Designing a nanobody against a Paracoccaceae acyltransferase

The chemical problem at this site was how to cover a surface where charged and greasy groups lay side by side. Its loops displayed glutamate, lysine, arginine and exposed backbone, while a nearby strand and helix offered nonpolar side chains. A binder had to displace water from the greasy parts without leaving buried polar groups short of partners.

The target sequence was: MSSGADFTADGTGRALFFGNNVQVNSGVHLDHSGMLSIGNHTLISEGALIYTHDHGLDPRSSPTLCDKTIGENVWIGARSIIMASCTEIGKGAVIAAGSVVTRNIPAGAVVAGIPAKILYIRSERAKNHLTKEI

The starting nanobody was: QVQLVESGGGLVQPGGSLRLSCAASGFTFSSYSMNWYRQVPGQGLEWVTSIFTNSETFYADSVKGRFTVSRDNPKSTVSLQMNSLKPEDTGVYYCMASDVMYSDDDHWGQGTQVTVSS

The two are predicted to dock like this:
């Protein structure tokens, strides 16, 4: 884990789980107010912000805690923002640099933009399954 | 043993509708995201739609507005309502259960044929 990563929690916080070979680059902000799980071989690029709580439209309200699971082999691009409303990022997903993710991300999805939208679903594993059946 | 069994495929004229169903057994259905893929003749496998454990839904651009995915966790079923069908929707439709975390836990059905033809 690179120096300069920031770990925060509103209140005492909940568990933060890392798989093997997780890389968290400098300037990444990991909010673990809710539980945060990050799967094996996931890369979180510099300056990404990952939130597990939300105040809705009233910044003075008590936070809503949102547990988050990030699957294995995910690439979270530099300076991306993963909002608390995204509770699942499926295995093998790619989040382009500078994206703002507000919704769950299907496995293997490549997403980009503000708000992030699915550009396409990577199908390499699905193709292998089909060819093996034949 | 894990099973996913698709049903509801068939032959339909352009502009028609079909409802596919996928019955699941042998695993904790409510813990998996459910997906529909299709194999179009002469082309690769194409993602169609996903529905998450919290029932949030996503659609490929080619089917958005025409297809609706839903799940019934007590009955361990996922359904795909396909309206305004086009010849390019022809293919074998596969149900797939996906774990968020681990790639080894994907479960696939055997597929059901959908043919859209005059």
């Amino acid at each position: 884990m690179s120096s300069g990563a920031d770990f925060t929690a509103d209140g005492t916080g909940r568990a933060l789980f890392f798989g093997n070979n997780v890389q968290v680059n400098s300037g990444v902000h990991l909010d673990h107010s809710g539980m945060l799980s990050i799967g094996n071989h996931t890369l979180i690029s510099e300056g990404a912000l990952i939130y597990t709580h939300d105040h809705g439209l009233d910044p003075r309200s008590s936070p809503t805690l949102c547990d988050k699971t990030i699957g294995e082999n995910v690439w979270i691009g530099a300076r991306s923002i993963i909002m608390a409303s995204c509770t699942e990022i499926g295995k093998g997903a790619v989040i382009a640099a500078g994206s703002v993710v507000t919704r769950n991300i299907p496995a293997g999805a490549v997403v980009a933009g503000i708000p992030a939208k699915i550009l396409y679903i990577r199908s390499e594993r699905a193709k292998n399954h089909l060819t093996k059946e034949i | 043993q894990v099973q996913l069994v698709e049903s509801g495929g068939g032959l339909v004229q352009p502009g028609g509708s079909l409802r596919l169903s996928c019955a699941a057994s042998g695993f904790t259905f409510s813990s998996y995201s459910m997906n529909w893929y299709r194999q179009v003749p002469g082309q690769g496998l194409e993602w169609v739609t996903s529905i998450f454990t919290n029932s949030e839904t996503f659609y490929a651009d080619s089917v958005k507005g025409r297809f609706t995915v839903s799940r019934d966790n007590p009955k361990s079923t996922v359904s795909l309502q396909m309206n305004s069908l086009k010849p390019e929707d022809t293919g074998v439709y596969y149900c797939m259960a996906s774990d968020v975390m681990y790639s080894d836990d994907d479960h696939w059905g055997q597929g059901t044929q959908v043919t859209v033809s005059s």

All structures and binding effects here were computed predictions, with no experimental measurements behind them. Residues were numbered sequentially along each chain, without an antibody numbering scheme.

In the starting model, the binder's CDR2 loop lay against target Glu88 and Arg103 to Pro106. CDR3 made backbone hydrogen bonds with target Glu72 and Lys91, and the framework covered target Ile121 and the helix bearing Ala126 and Leu130. Each step mutated the working design, the best up to that point.

Step 1. The CDR2 mutations p.Phe52Pro and p.Thr53Ser ranked lower than the start. The binder's phenylalanine had rested against target Glu88, Asn104, Ile105 and Pro106, whereas proline only grazed Glu88. Serine preserved threonine's hydrogen bond to Glu88, so lost packing seemed the likelier cause, although two hydrogen bonds elsewhere also disappeared.

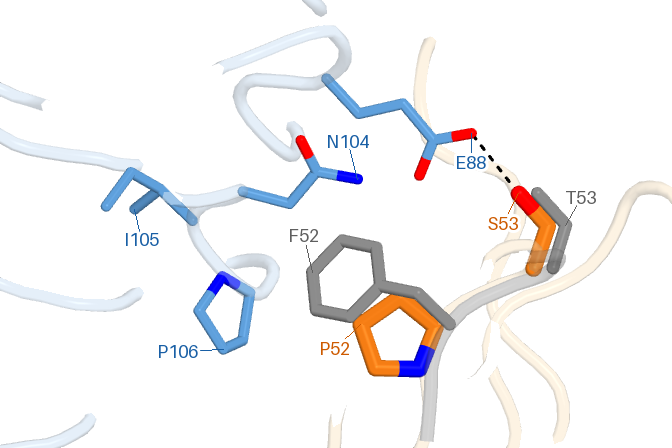
Mutations p.Phe52Pro and p.Thr53Ser near target Glu88 and Asn104 to Pro106, with old side chains gray, new ones orange and target residues blue. Only one of the repeated predictions is pictured each time, with dashes for its possible hydrogen bonds; the text counts only contacts that most of the models share.

Step 2. Combining p.Phe52Arg in CDR2 with p.Asp106Tyr in CDR3 was expected to hurt greatly. The variant could not be placed reliably on the target. It put a charge where a ring had packed and removed the acid that paired with target Lys91; either could have been responsible.

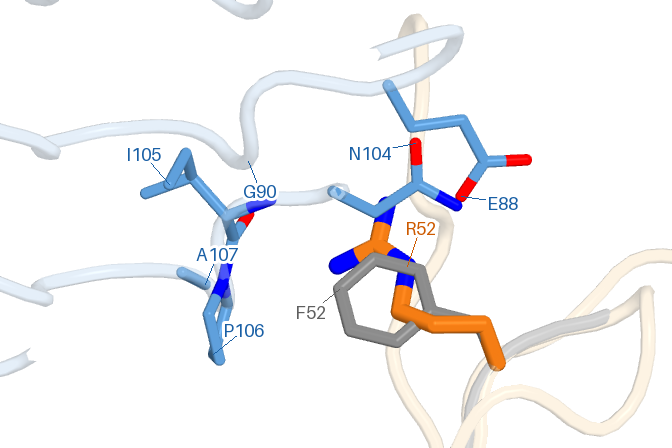
Mutation p.Phe52Arg, laid onto the earlier design's pose, near target Glu88, Asn104 and Pro106.

Step 3. With p.Tyr102Thr and p.Ser103Ala in CDR3, the design ranked far lower. The original residues had made backbone hydrogen bonds to target Lys91 and Glu72, and the serine also bonded to target Arg125. All these vanished, as did binder Val100's backbone bond to Lys91, suggesting that the side chains had helped position the loop.

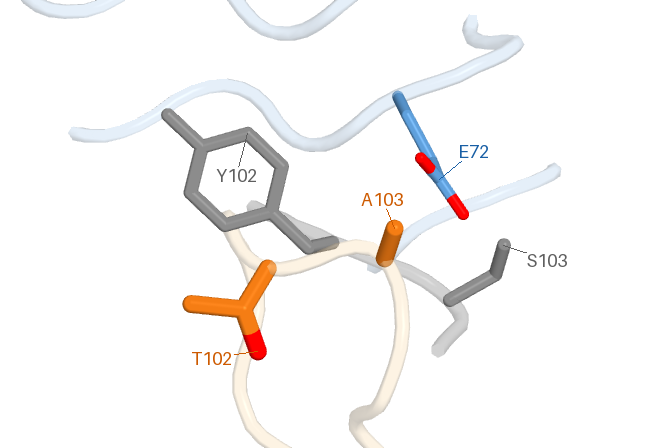
Mutations p.Tyr102Thr and p.Ser103Ala beside target Glu72, with the old binder laid onto the new pose.

Step 4. Pairing p.Phe52Pro with p.Asp106Asn was expected to hurt badly. No dependable binding arrangement emerged. Asparagine resembles aspartate in shape but cannot form its salt bridge with target Lys91. Since the proline variant in step 1 had still docked, suspicion fell on the missing charge.

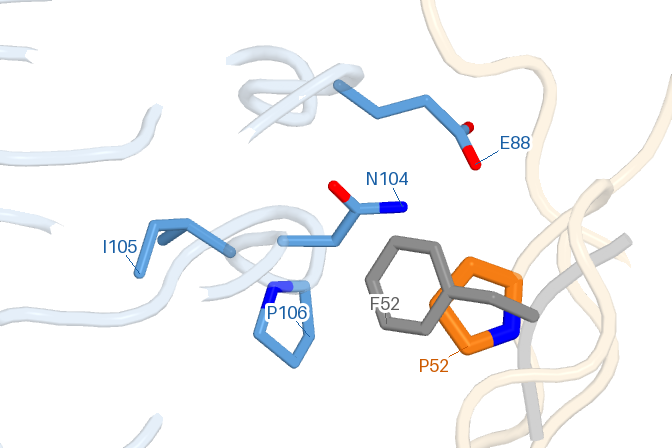
Mutation p.Phe52Pro with target Glu88 and Asn104 to Pro106.

Step 5. The variant carrying p.Phe52Tyr and p.Ser103Ala ranked lower. Tyrosine kept the ring's packing and added a hydrogen bond to the backbone of target Ile105. Alanine retained the backbone bond to target Glu72 but lost serine's bond to target Arg125, which binder Asp106 now engaged. The added contacts did not translate into a better design.

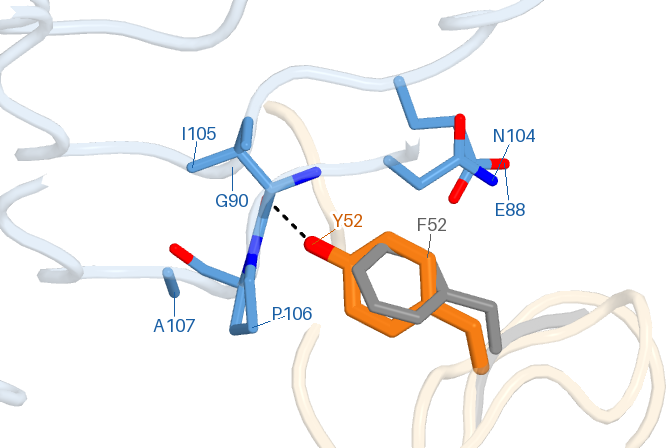
Mutation p.Phe52Tyr among target Glu88, Asn104, Ile105 and Pro106.

Step 6. Together, p.Phe52Leu and p.Glu56Asp in CDR2 ranked far higher, and both entered the working design. Leucine touched only target Asn104 and Pro106. Aspartate kept the salt bridge to target Arg103 but gave up glutamate's packing and its hydrogen bonds to Asn104. Elsewhere, binder Tyr37 met target Ala126, and binder Ser103 lost its bond to target Arg125. The contacts did not explain so large a gain; perhaps smaller side chains let the loop settle more comfortably, but neither mutation could be credited alone.

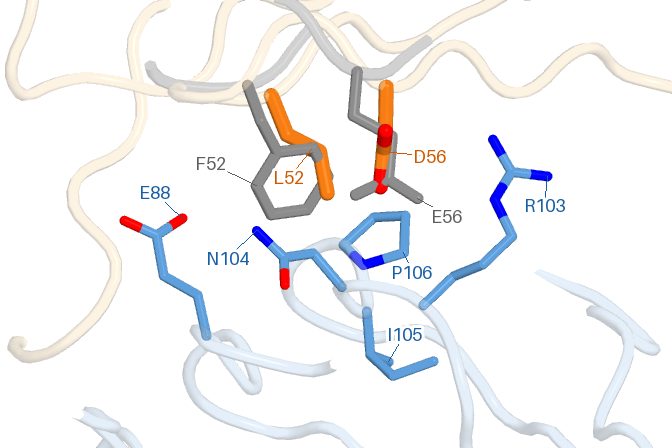
Mutations p.Phe52Leu and p.Glu56Asp near target Arg103, Asn104 and Pro106.

Step 7. Introducing p.Asp56Ser and p.Tyr102Thr was expected to hurt. Serine lost the salt bridge to target Arg103, while threonine kept the backbone bond to target Lys91 and leaned on target Glu72. Two hydrogen bonds seen in the working design also went, from binder Ser98 to Lys91 and from binder Ser103 to target Asn73, so the cost may have arisen in either loop.

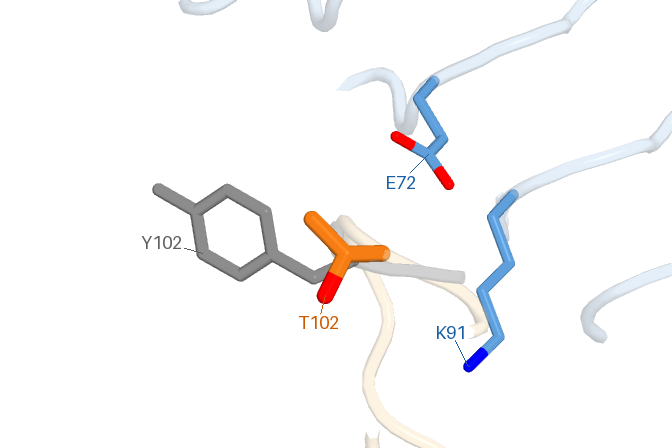
Mutation p.Tyr102Thr beside target Glu72 and Lys91.

Step 8. Mutations p.Leu52Asn and p.Asp56Tyr ranked far lower. The model found no trustworthy position for this binder. A polar amide had replaced the leucine against target Pro106, and a bulky ring the acid facing target Arg103, plausibly spoiling both packing and charge pairing.

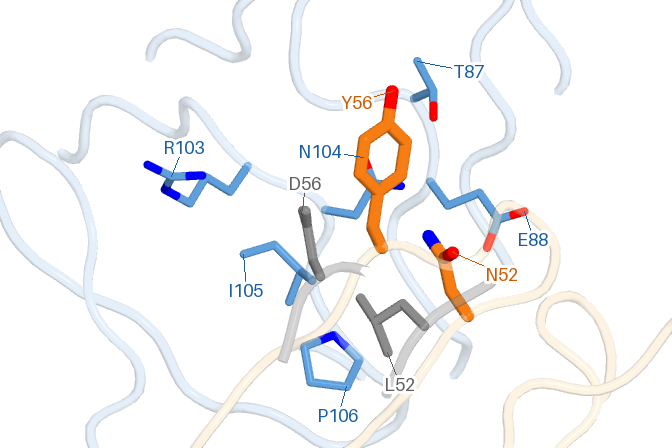
Mutations p.Leu52Asn and p.Asp56Tyr near target Arg103, Asn104 and Pro106.

Step 9. With p.Phe58Leu in CDR2 and p.Asp105Tyr in CDR3, the ranking went lower. Leucine still reached target Pro106 and Ile118 but lost the ring's contact with target Arg103. The aspartate had only brushed target Lys91, and tyrosine found no lasting partner. Reduced coverage by binder residue 58 was one reasonable explanation.

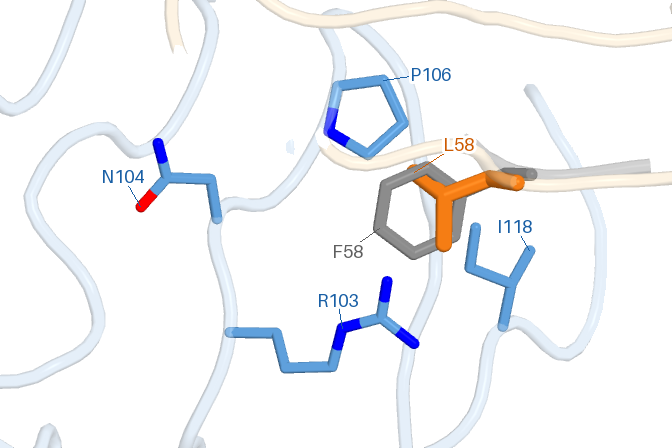
Mutation p.Phe58Leu near target Arg103, Pro106 and Ile118.

Step 10. The pair p.Ser33Asn in CDR1 and p.Ser50Gly in CDR2 was expected to hurt. Asparagine grazed target Glu88 where serine had made no stable contact, and glycine gave up a faint touch on target Pro106. Binder Ser98 also lost its bond to target Lys91, hinting at an indirect effect.

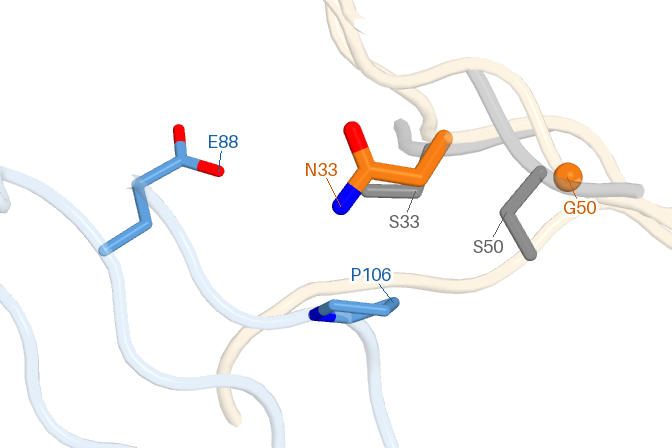
Mutations p.Ser33Asn and p.Ser50Gly near target Glu88 and Pro106.

Step 11. Enlarging two CDR3 residues, through p.Val100Tyr and p.Ser103Leu, ranked far lower. Tyrosine reproduced valine's packing on target Thr69 and Glu88 and its backbone bond to Lys91. Leucine gained packing and a backbone bond to target Arg125 but lost serine's side-chain bonds to target Glu72 and Asn73. A greasy group probably suited these polar neighbours poorly, though crowding by tyrosine remained possible.

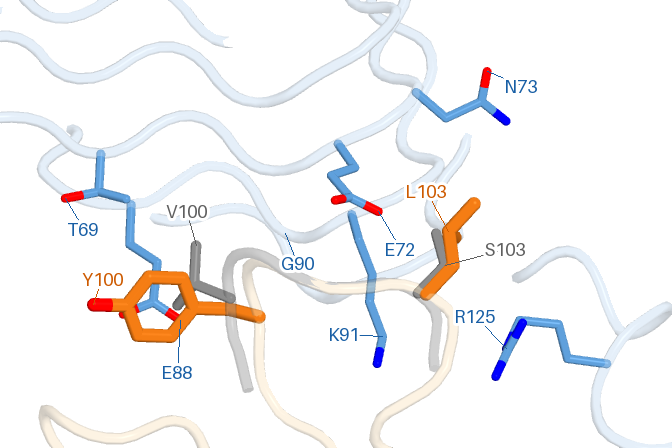
Mutations p.Val100Tyr and p.Ser103Leu near target Thr69, Glu72, Asn73, Glu88 and Arg125.

Step 12. Mutations p.Ser103Glu and p.Asp105Ile left the ranking about level, and were not kept. Glutamate retained a hydrogen bond to target Asn73 and added a salt bridge to target Arg125, while isoleucine, like aspartate, merely skimmed target Lys91. The price of stripping water from the new charge may have offset its benefit.

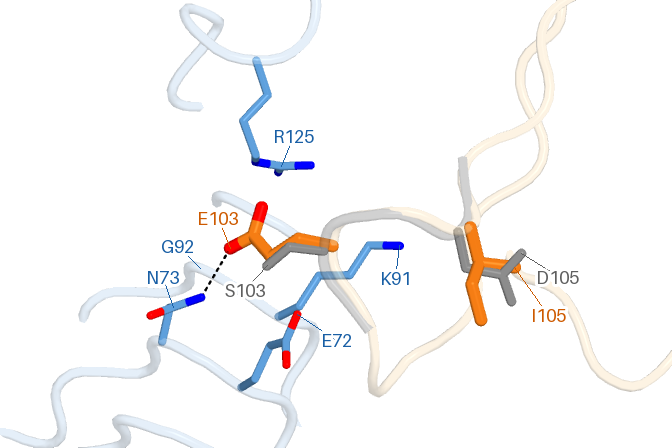
Mutations p.Ser103Glu and p.Asp105Ile near target Glu72, Asn73, Lys91 and Arg125.

Step 13. Changing CDR3 by p.Ser98Asn and p.Asp106Leu was expected to hurt severely. The complex could no longer be modelled with confidence. Both original residues had engaged target Lys91, serine by a hydrogen bond and aspartate by a salt bridge, again suggesting that this lysine needed its partners.

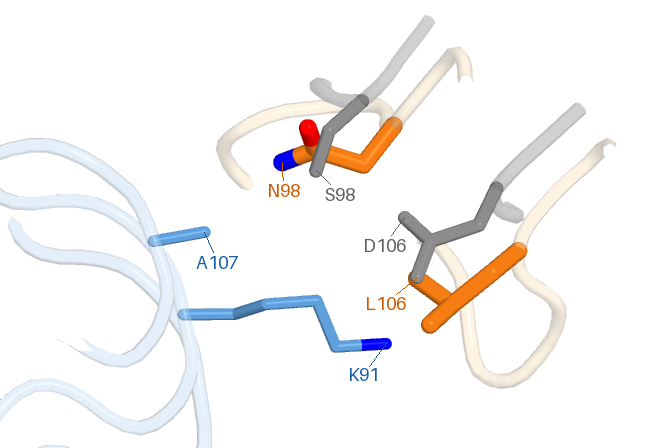
Mutations p.Ser98Asn and p.Asp106Leu near target Lys91 and Ala107.

Step 14. The design with p.Thr53His and p.Val100Lys ranked lower. Histidine kept threonine's hydrogen bond to target Glu88, and lysine kept valine's contacts while adding a salt bridge to the same glutamate. Contacts alone did not account for the decline, though confining a flexible, charged lysine can be costly.

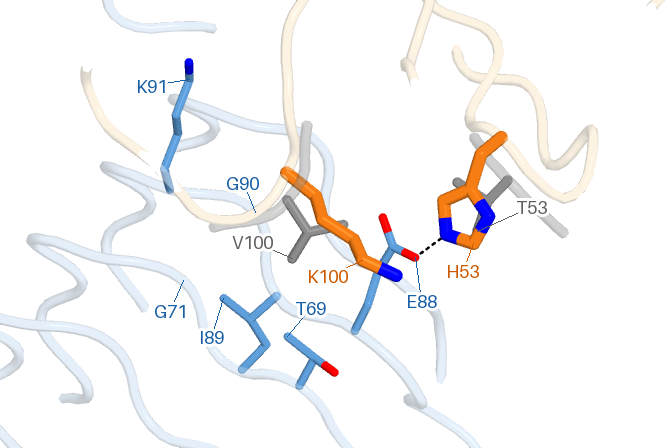
Mutations p.Thr53His and p.Val100Lys near target Thr69, Glu88 and Lys91.

Step 15. Two acids, p.Phe58Asp and p.Ser98Glu, were expected to hurt greatly. Aspartate formed a salt bridge with target Arg103, but sat against nonpolar target Pro106 and Ile118, where the ring had been. Glutamate abandoned serine's bond to target Lys91 for a salt bridge with target Arg125. The new ion pairs apparently could not repay the loss of ring packing or of the bond to lysine.

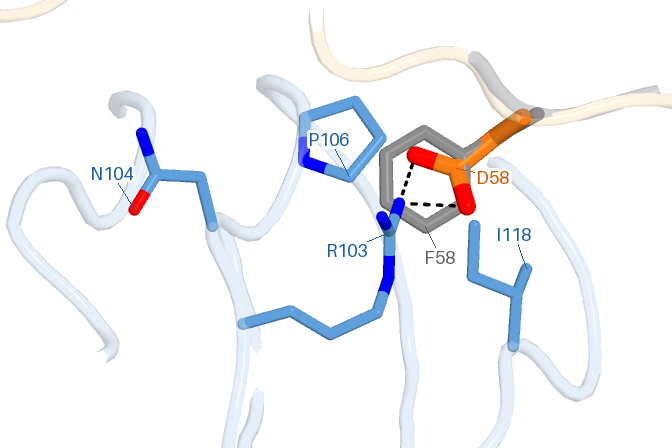
Mutation p.Phe58Asp near target Arg103, Pro106 and Ile118.

Step 16. Combining p.Asp56Ser with p.Ser103Asp made little difference to the ranking, so the working design stood. Serine again lost the bridge to target Arg103. The new aspartate kept a bond to target Asn73 and paired with target Arg125, but approached the like charge of target Glu72. Gains and losses may have cancelled.

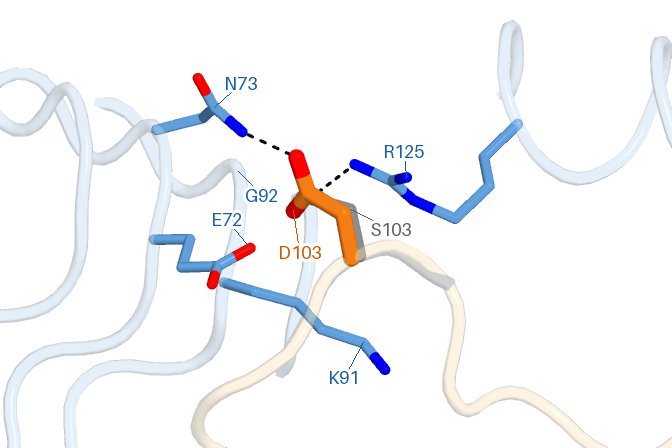
Mutation p.Ser103Asp among target Glu72, Asn73 and Arg125.

Step 17. With p.Asn54Asp and p.Phe58Trp in CDR2, the design ranked higher, and both were carried forward. Aspartate turned a glancing contact with target Asn104 into a hydrogen bond. Tryptophan kept phenylalanine's packing, extended it to target Lys117 and bonded to Asn104's backbone, while binder Trp47 reached target Ile118. A broad ring with a hydrogen-bond donor seemed suited to this mixed patch, although its contribution was not isolated.

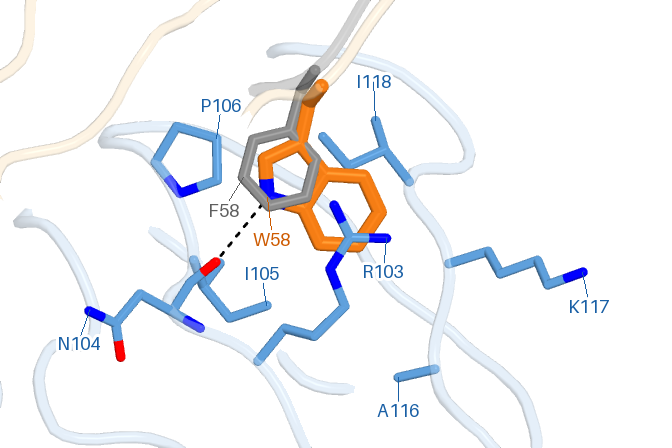
Mutation p.Phe58Trp near target Arg103, Asn104, Pro106, Lys117 and Ile118.

Step 18. Mutations p.Thr57Asp in CDR2 and p.Asp99Tyr in CDR3 ranked about the same as the working design and were left out. The positions kept their hydrogen bonds to target Arg103 and Lys91, respectively. Both bonds used the binder's backbone, which probably explained the tolerance.

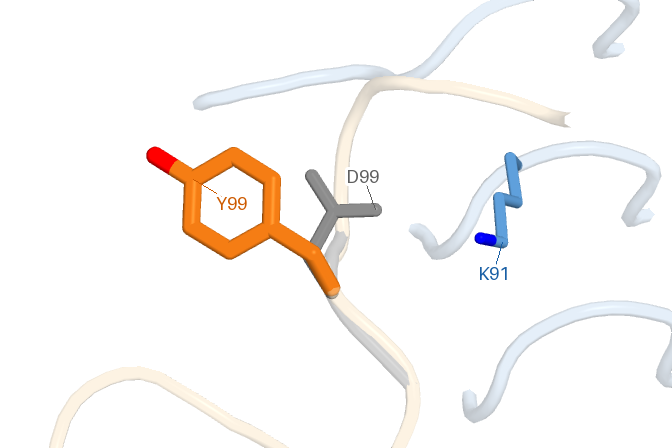
Mutation p.Asp99Tyr beside target Lys91.

The best design overall came from step 17 and carried p.Phe52Leu, p.Asn54Asp, p.Glu56Asp and p.Phe58Trp. It ranked far higher than the start, with a confidently predicted interface.

Its sequence was: QVQLVESGGGLVQPGGSLRLSCAASGFTFSSYSMNWYRQVPGQGLEWVTSILTDSDTWYADSVKGRFTVSRDNPKSTVSLQMNSLKPEDTGVYYCMASDVMYSDDDHWGQGTQVTVSS

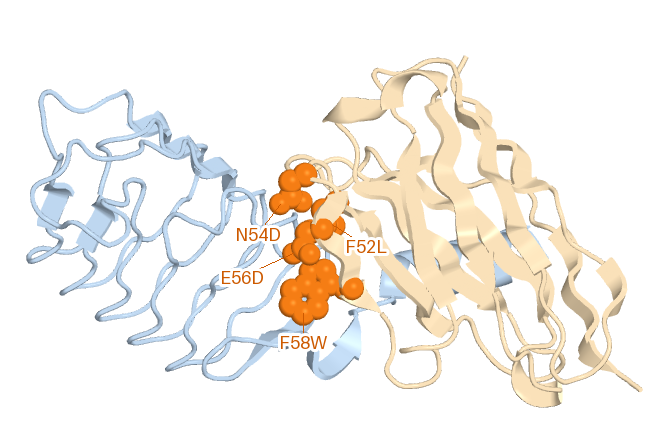
The final complex, with the target pale blue, the binder pale orange and the side chains that differ from the start as orange spheres.

Read with the caution that mutations always came in pairs, the predictions favored a CDR2 with compact, nonpolar Leu52 against target Pro106, short acids at binder positions 54 and 56 facing target Asn104 and Arg103, and a large aromatic at 58 reaching target Ile118. In CDR3 they favored keeping the backbone bonds to target Glu72 and Lys91, a compact Val100, a polar residue at 103, and Ser98 and Asp106 near that lysine. Binder framework residues Tyr37, Leu45, Trp47, Tyr94 and Trp108, never varied, covered the target's nonpolar strand and helix.

The predictions weighed against proline or polar replacements at binder position 52, smaller residues at 58, and above all the loss of Asp106, since no variant lacking it docked reliably. They gave no reason to add salt bridges for their own sake, because matching each side chain's size and polarity to its surroundings appeared to matter more.